# Side-chain substitutions in a minibinder against KefF

An arginine on a helix, surrounded by other basic side chains, marks the site studied here on KefF, the glutathione-regulated potassium-efflux system ancillary protein of Pseudomonadota. Loops bearing aromatic residues and glycines form much of the remaining surface.

Target sequence: MAKIVVLTAHPYPDRSRAHRVLVDAIRDLPDVDVRSLYGRYPDFDIDVAAEQAALESASLVVWLHPIFWYGVPSLLKHWFDQVLTNGWAHGKGGRALAGKDCLWVVTTGGDGESYSEKGRHERPFTDYMPPIEHTARYCGMKWLEPHVLHGAHKVDDGVIADAAARLRAQLAG

Starting minibinder, 71 residues: GLSEEEAFEKLKEVVRPFLAWEDKKEEIADSEVELVAKNLIDDWGEDELYKIVSNSTSEELFQMLDFIFQQ

Backbone model:
Amino acid sequence: MAKIVVLTAHPYPDRSRAHRVLVDAIRDLPDVDVRSLYGRYPDFDIDVAAEQAALESASLVVWLHPIFWYGVPSLLKHWFDQVLTNGWAHGKGGRALAGKDCLWVVTTGGDGESYSEKGRHERPFTDYMPPIEHTARYCGMKWLEPHVLHGAHKVDDGVIADAAARLRAQLAG
Amino acid sequence: GLSEEEAFEKLKEVVRPFLAWEDKKEEIADSEVELVAKNLIDDWGEDELYKIVSNSTSEELFQMLDFIFQQ
Repeated sequence: MAKIVVLTAHPYPDRSRAHRVLVDAIRDLPDVDVRSLYGRYPDFDIDVAAEQAALESASLVVWLHPIFWYGVPSLLKHWFDQVLTNGWAHGKGGRALAGKDCLWVVTTGGDGESYSEKGRHERPFTDYMPPIEHTARYCGMKWLEPHVLHGAHKVDDGVIADAAARLRAQLAG
Repeated sequence: GLSEEEAFEKLKEVVRPFLAWEDKKEEIADSEVELVAKNLIDDWGEDELYKIVSNSTSEELFQMLDFIFQQ
């Protein structure tokens, strides 16, 4: 059973160099289980028991995805809705995730400057974190400092490689 | 159809105003336009992207870029 479970949620992973490089940097690590949500559940019919079983032994849960419309892609939201059940993830007796670390690893199309008062998105990117952070905290998980790669289609390969190396180092270590 | 060179230039002609709009800037450096165009080629595959570029209007390409950058 994997100690680190990485849920990836990109509907078009072959069309994102940043997503591919990040995932490929960690796929071969020992005790890492990479689970592609769109690969497993293209019809949105999530196997809740299988997802819950994959998380039982994990000490670290990673949500790795692009930002879609200031949040998570639809299938990851559906995963939250279906998998984080009362009596398992929260509520009376729902302690399956309690004490596990949670790491958010996200990419944005817009660069960091676009997440500012004068930028396209009008506020700092950190203003979009609380709904996801609190989802983790409500289930008893410890929210780690996120990895955020801005400008996923604008940056050169060196920037992406550095981000991937930092992620790999954290998960390896 | 367009040659590979013509398709690349057409792609850059759409990328420049898109980045200006996205970044709220009047000018975008030529090096930035070229980097983004090359990144798109690397992401999509040269043959597939140039086919799309050759068969699309500038408006359709702008919409495609908008979709990509919302990712």

Structures and effects alike came from a prediction model's assessment of the interface, and nothing was measured experimentally. Each design was made from, and compared with, the best one so far, called the baseline.

## 1. E22H and F69H

Placing E22H in binder helix 1 and F69H in helix 4 was predicted to diminish binding. E22 had only grazed the target, whereas F69 had rested against target G109, H153 and K154. A more polar ring may suit that patch less well, but the design could not be placed reliably and neither substitution was tested alone. Both were dropped.

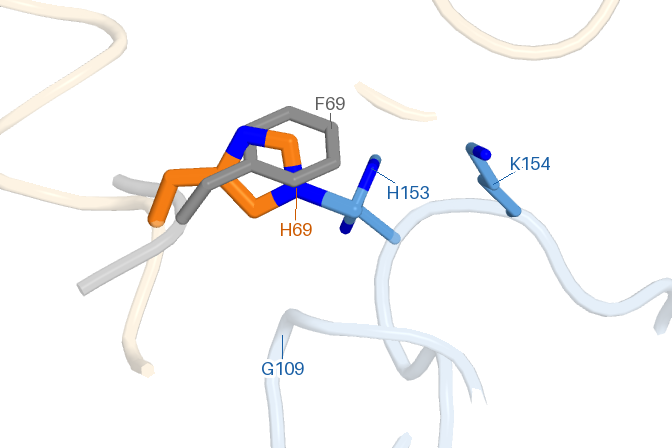
F69H is shown with target G109, H153 and K154, with the old side chain gray, the new one orange and target residues blue. Dashes in these pictures mark polar contacts in a single prediction; only those that persist from model to model count as bonds in the text.

## 2. N39Y and F67I

With N39Y in helix 2 and F67I in helix 4, the modelled interaction got weaker. N39 had hydrogen-bonded to target R17 and the backbone of H153 and V155, while F67 had lain against target Y12. Tyrosine probably could not reproduce asparagine's compact bonding, although no dependable binding geometry emerged to confirm this. The baseline stood.

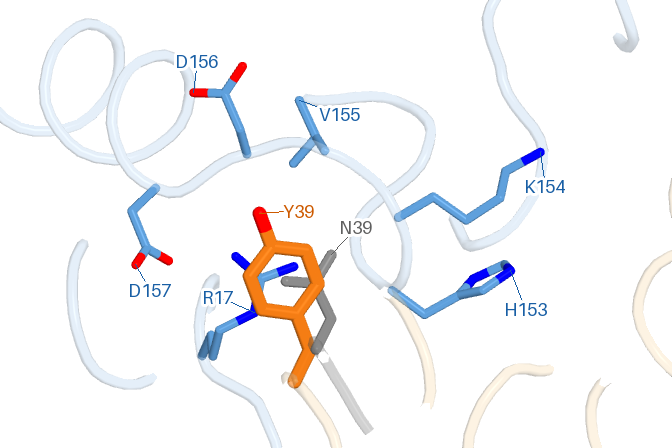
N39Y is shown with target R17 and the stretch from H153 to D157.

## 3. E22D and D43Q

The pairing of E22D with D43Q, in helix 2, was predicted to diminish binding and was not kept. D43 had formed a salt bridge with target R17 and hydrogen bonds to the R17 backbone and H153. Removing its charge beside an arginine was a plausible cause, but the new placement was uncertain and E22D may have contributed.

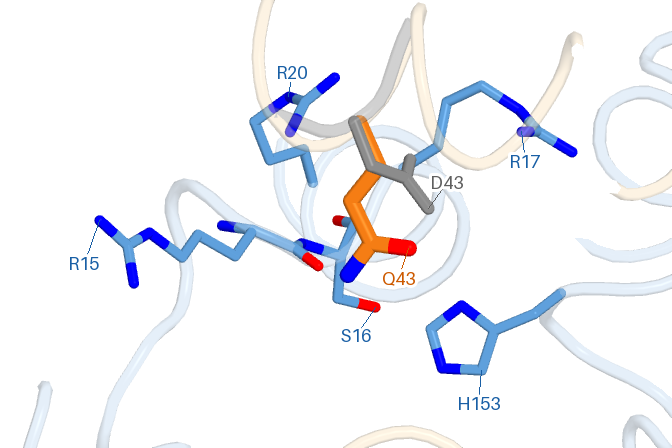
D43Q, laid onto the earlier design's pose, is shown with target R15, S16, R17, R20 and H153.

## 4. E22A and F67W

E22A with F67W left predicted binding essentially unchanged. A22 only brushed target R120, and W67 leaned on target Y12 as phenylalanine had. Binder Q71 gained a backbone hydrogen bond with target G109, while F69 lost touch with that glycine. Unless opposing effects cancelled, the glutamate was dispensable and position 67 tolerated a larger ring. The baseline was retained.

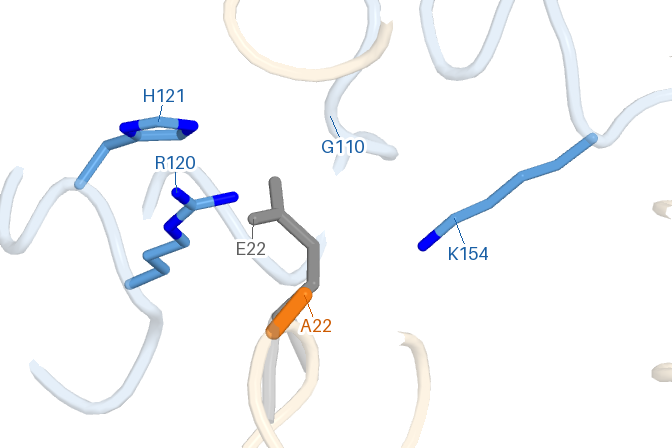
E22A is shown with target G110, R120, H121 and K154.

## 5. N39L

On its own, N39L made the modelled interaction weaker and was discarded. Leucine is close to asparagine in size, but its side chain cannot hydrogen-bond to target R17 or the backbone of H153 and V155. The complex was too uncertain to inspect, yet the result suggested that filling this space was not enough.

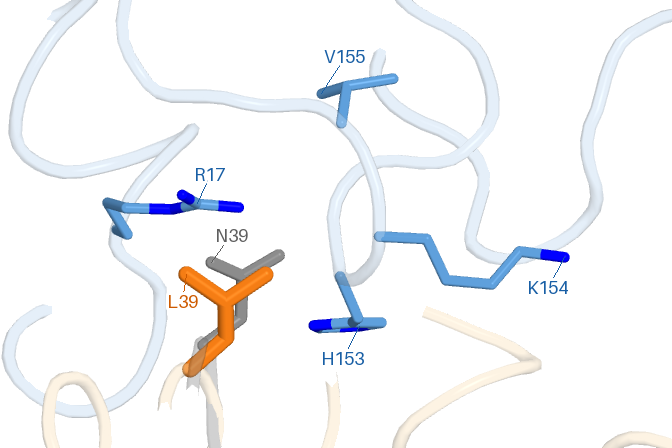
N39L is shown with target R17, H153, K154 and V155.

## 6. W21G and D23E

The helix 1 substitutions W21G and D23E were predicted to diminish binding. W21 had lain against target R120, and D23 had formed a salt bridge with target K154 while close to the like-charged D111. Glycine removes the ring and can loosen a helix, and glutamate shifts the charge outward. Either could have mattered, and no reliable complex was obtained. Neither was kept.

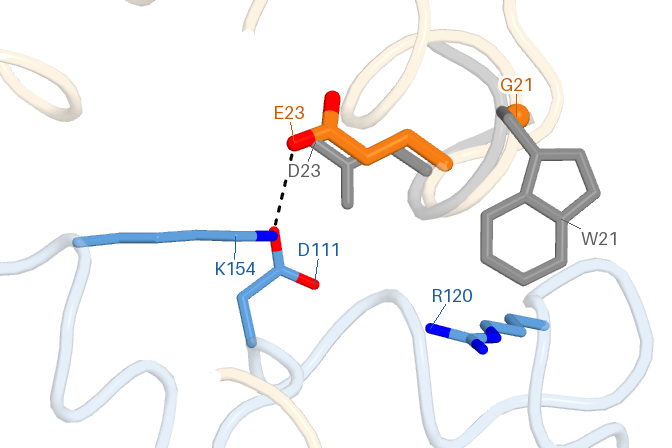
W21G and D23E are shown with target D111, R120 and K154.

## 7. W21S

The modelled interaction also got weaker with W21S alone, so the baseline stood. Tryptophan offers a broad face to an arginine such as target R120, which a small polar serine cannot supply. Although the binder's position was unresolved, loss of that surface would fit both this design and the one containing W21G.

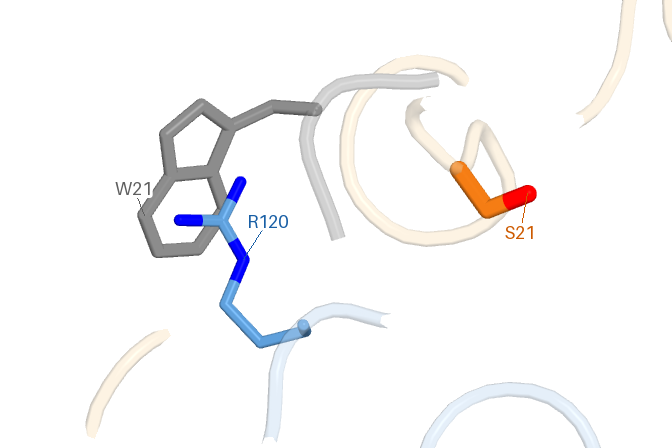
W21S, laid onto the earlier design's pose, is shown with target R120.

## 8. N39Q

Lengthening the helix 2 amide through N39Q was predicted to diminish binding. Glutamine keeps the group that had bonded to target R17, H153 and V155, but carries it one carbon farther out. Reach therefore appeared to matter as well as chemistry, an inference made without a trustworthy structure. Asparagine was retained.

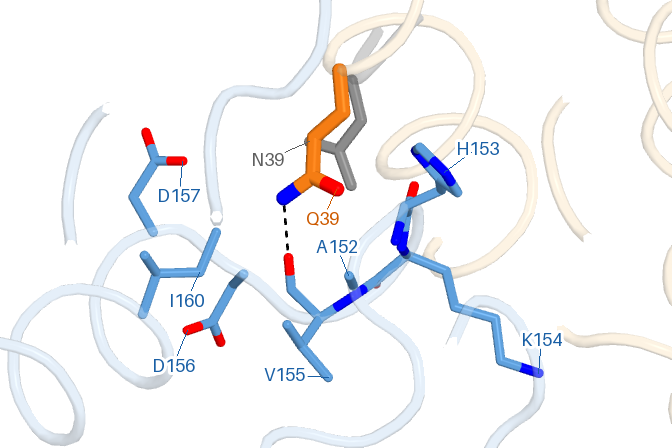
N39Q is shown with target A152 through D157 and I160.

## 9. N39S

Shortening the same side chain through N39S gave a weaker modelled interaction, and the substitution was set aside. No arrangement was predicted with confidence, but a short hydroxyl probably could not span target R17 and the backbone around H153. Together with leucine and glutamine, serine pointed to a need for both asparagine's length and its amide.

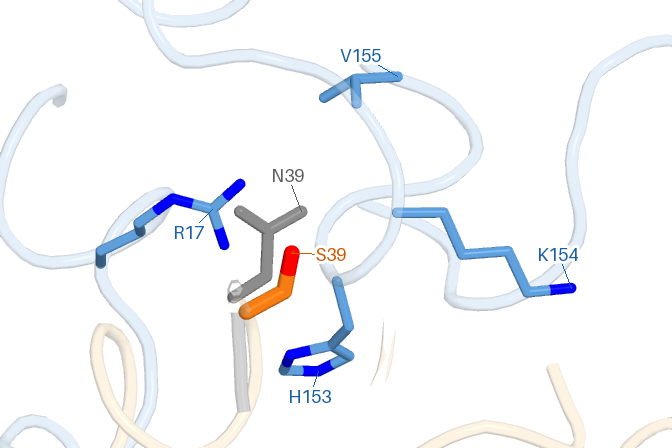
N39S is shown with target R17, H153, K154 and V155.

## 10. E22Y

The single substitution E22Y, in helix 1, was predicted to boost binding. Where glutamate had scarcely reached the target, tyrosine settled against G110 and R120, hydrogen-bonded to H121 and made a backbone hydrogen bond to R120. The ring seemed to occupy an underused surface, outweighing the lost contacts of binder K24 with target G119 and binder F69 with target G109. This design became the baseline.

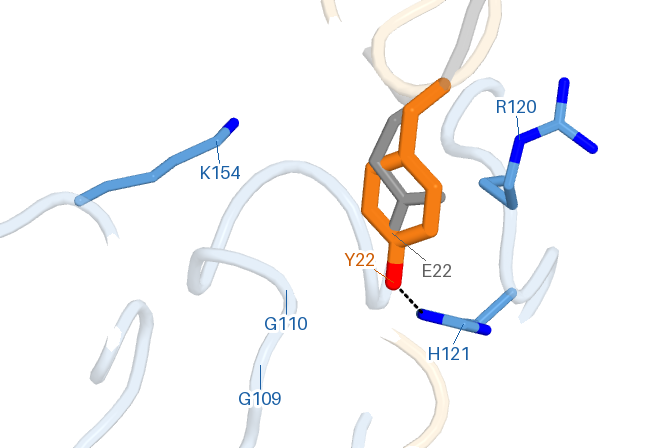
E22Y is shown with target G109, G110, R120, H121 and K154.

## 11. Y22F and D23Y

With the adjacent substitutions Y22F and D23Y, the modelled interaction got much weaker. F22 kept the ring contacts but lacked the hydroxyl for bonding to target H121. Y23 lay against target D111, S114 and K154 and bonded to the D111 backbone, but the salt bridge to K154 disappeared, as did binder F69's contact with that lysine. The added contacts apparently did not repay these losses, though the substitutions could not be judged separately. Both were dropped.

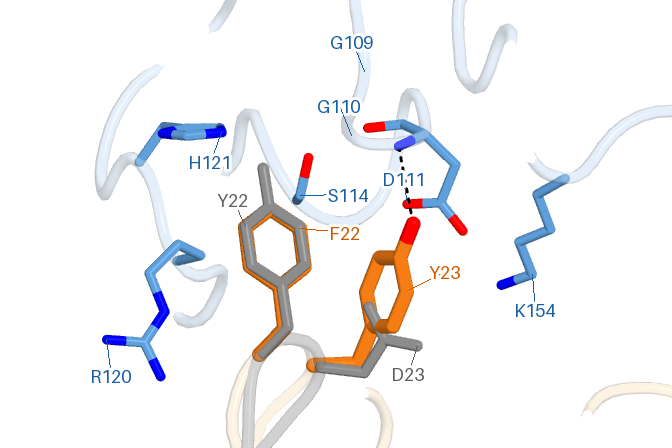
Y22F and D23Y are shown with target residues including G110, D111, R120, H121 and K154.

## 12. W44F and I68L

Combining W44F in helix 2 with I68L in helix 4 was predicted to boost binding greatly, and both entered the baseline. Local contacts did not explain the gain: F44 still met target R15, and L68 still met target H153, though without I68's backbone hydrogen bond.

Elsewhere, binder N39 gained a hydrogen bond to the target K154 backbone, the backbone of binder D42 bonded to target R20, and binder D43 reached target S16. The pair may have let helix 2 sit more snugly, but neither could be credited alone.

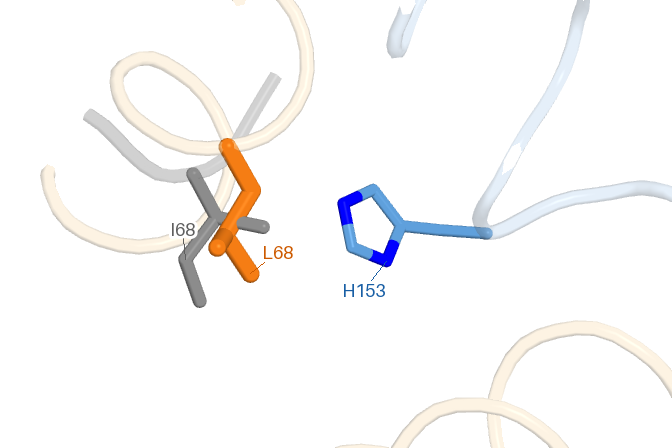
I68L is shown with target H153.

## 13. D42K and I52E

After D42K in helix 2 and I52E in helix 3, the modelled interaction got stronger. D42 had sat near the like-charged target D157, whereas K42 formed a salt bridge with it, lay along target R17 and kept the backbone bond to R20. Position 52 went from grazing target R15 to making no lasting contact, so the charge reversal was the likelier cause, although it was not isolated.

Binder Y22 also traded its side-chain contacts with target R120 and H121 for contact with G109 and a hydrogen bond to the G110 backbone. Both substitutions were carried forward.

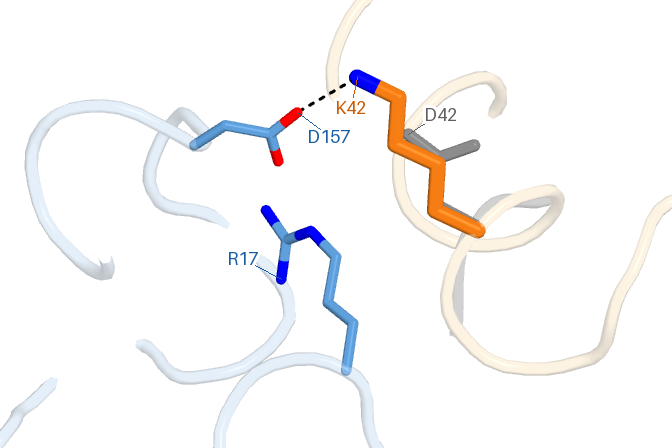
D42K is shown with target R17 and D157.

## 14. E32L and N39M

E32L and N39M, both in helix 2, were predicted to diminish binding sharply. Position 32 gave up only a marginal contact with target K154. M39 touched target R17 and K154 but lost asparagine's hydrogen bonds to R17 and the backbone from H153 to V155, and binder E48 lost its salt bridge with target R15. The missing amide was the likely cause, in keeping with the earlier replacements of N39. The baseline was unchanged.

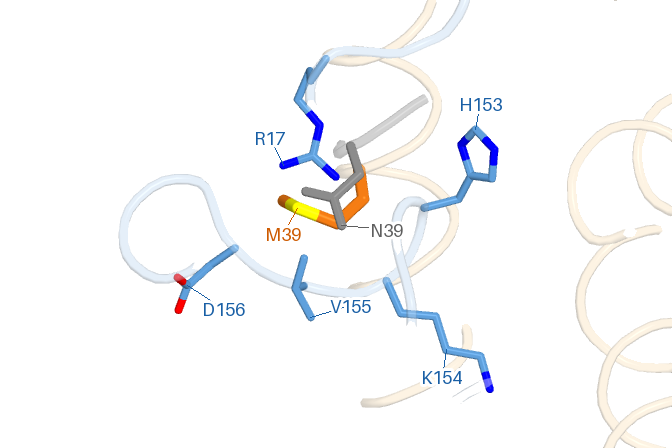
N39M is shown with target R17 and H153 through D156.

## 15. D43G and F44Y

The helix 2 pair D43G and F44Y made the modelled interaction far weaker and was rejected. Y44 preserved the contact with target R15, but G43 merely skimmed the surface, losing the salt bridge to target R17 and the hydrogen bonds with R17, R20 and H153. As in the D43Q design, loss of the carboxylate was a reasonable explanation, although glycine's flexibility or the new hydroxyl could have contributed.

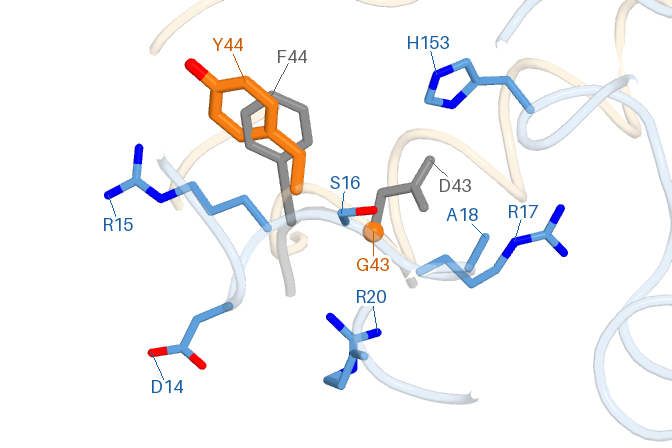
D43G and F44Y are shown with target D14 through A18, R20 and H153.

## 16. K24D and Q71S

The loop substitutions K24D and Q71S were predicted to diminish binding. K24 had rested on target R120, whereas D24 found no stable partner. The C-terminal Q71 had nestled against target W69, Y70 and H121. Serine touched target I67 instead and kept hydrogen bonds with W69 and Y115, but lost those with G110 and H121. Shorter side chains probably covered these loops less well, though their separate effects were unknown. Neither was adopted.

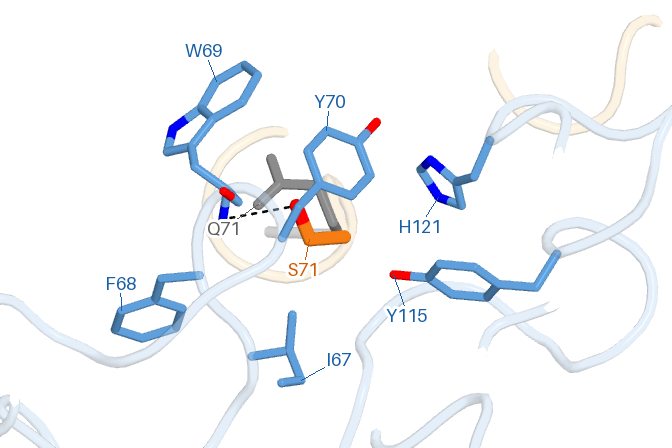
Q71S is shown with target I67, F68, W69, Y70, Y115 and H121.

## The resulting design and the target's preferences

Design 13 was the best overall, carrying E22Y, D42K, W44F, I52E and I68L. Its interface was modelled with confidence, and its predicted binding was far stronger than that of the starting minibinder.

Final sequence: GLSEEEAFEKLKEVVRPFLAWYDKKEEIADSEVELVAKNLIKDFGEDELYKEVSNSTSEELFQMLDFLFQQ

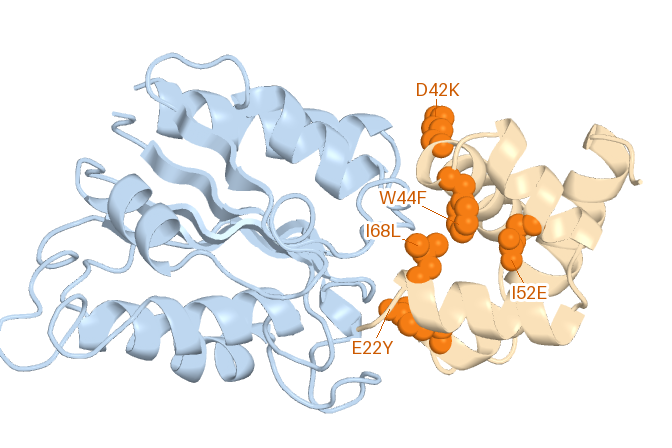
The whole final complex is shown with the target pale blue, the binder pale orange and the side chains that differ from the start as orange spheres.

The predictions favored a precisely fitted polar centre on binder helix 2. Asparagine at 39 linked target R17 to the backbone from H153 to V155, aspartate at 43 paired with R17, and lysine at 42 complemented target D157. The evidence was firmest for N39, where every replacement weakened the modelled interaction.

Around that centre, they favored binder tryptophan at 21 against target R120 and tyrosine at 22 against target G109 and G110. Phenylalanine at 44 and leucine at 68 were favored as a pair, beside target R15 and H153. Paired substitutions gave more tentative support for keeping binder D23 and F69 by target K154, K24 by target R120, and Q71 by the target's aromatic loop.

The predictions argued against altering the length or polarity of binder N39, neutralizing D23 or D43, replacing W21 with a small residue, or placing an acid next to target D157.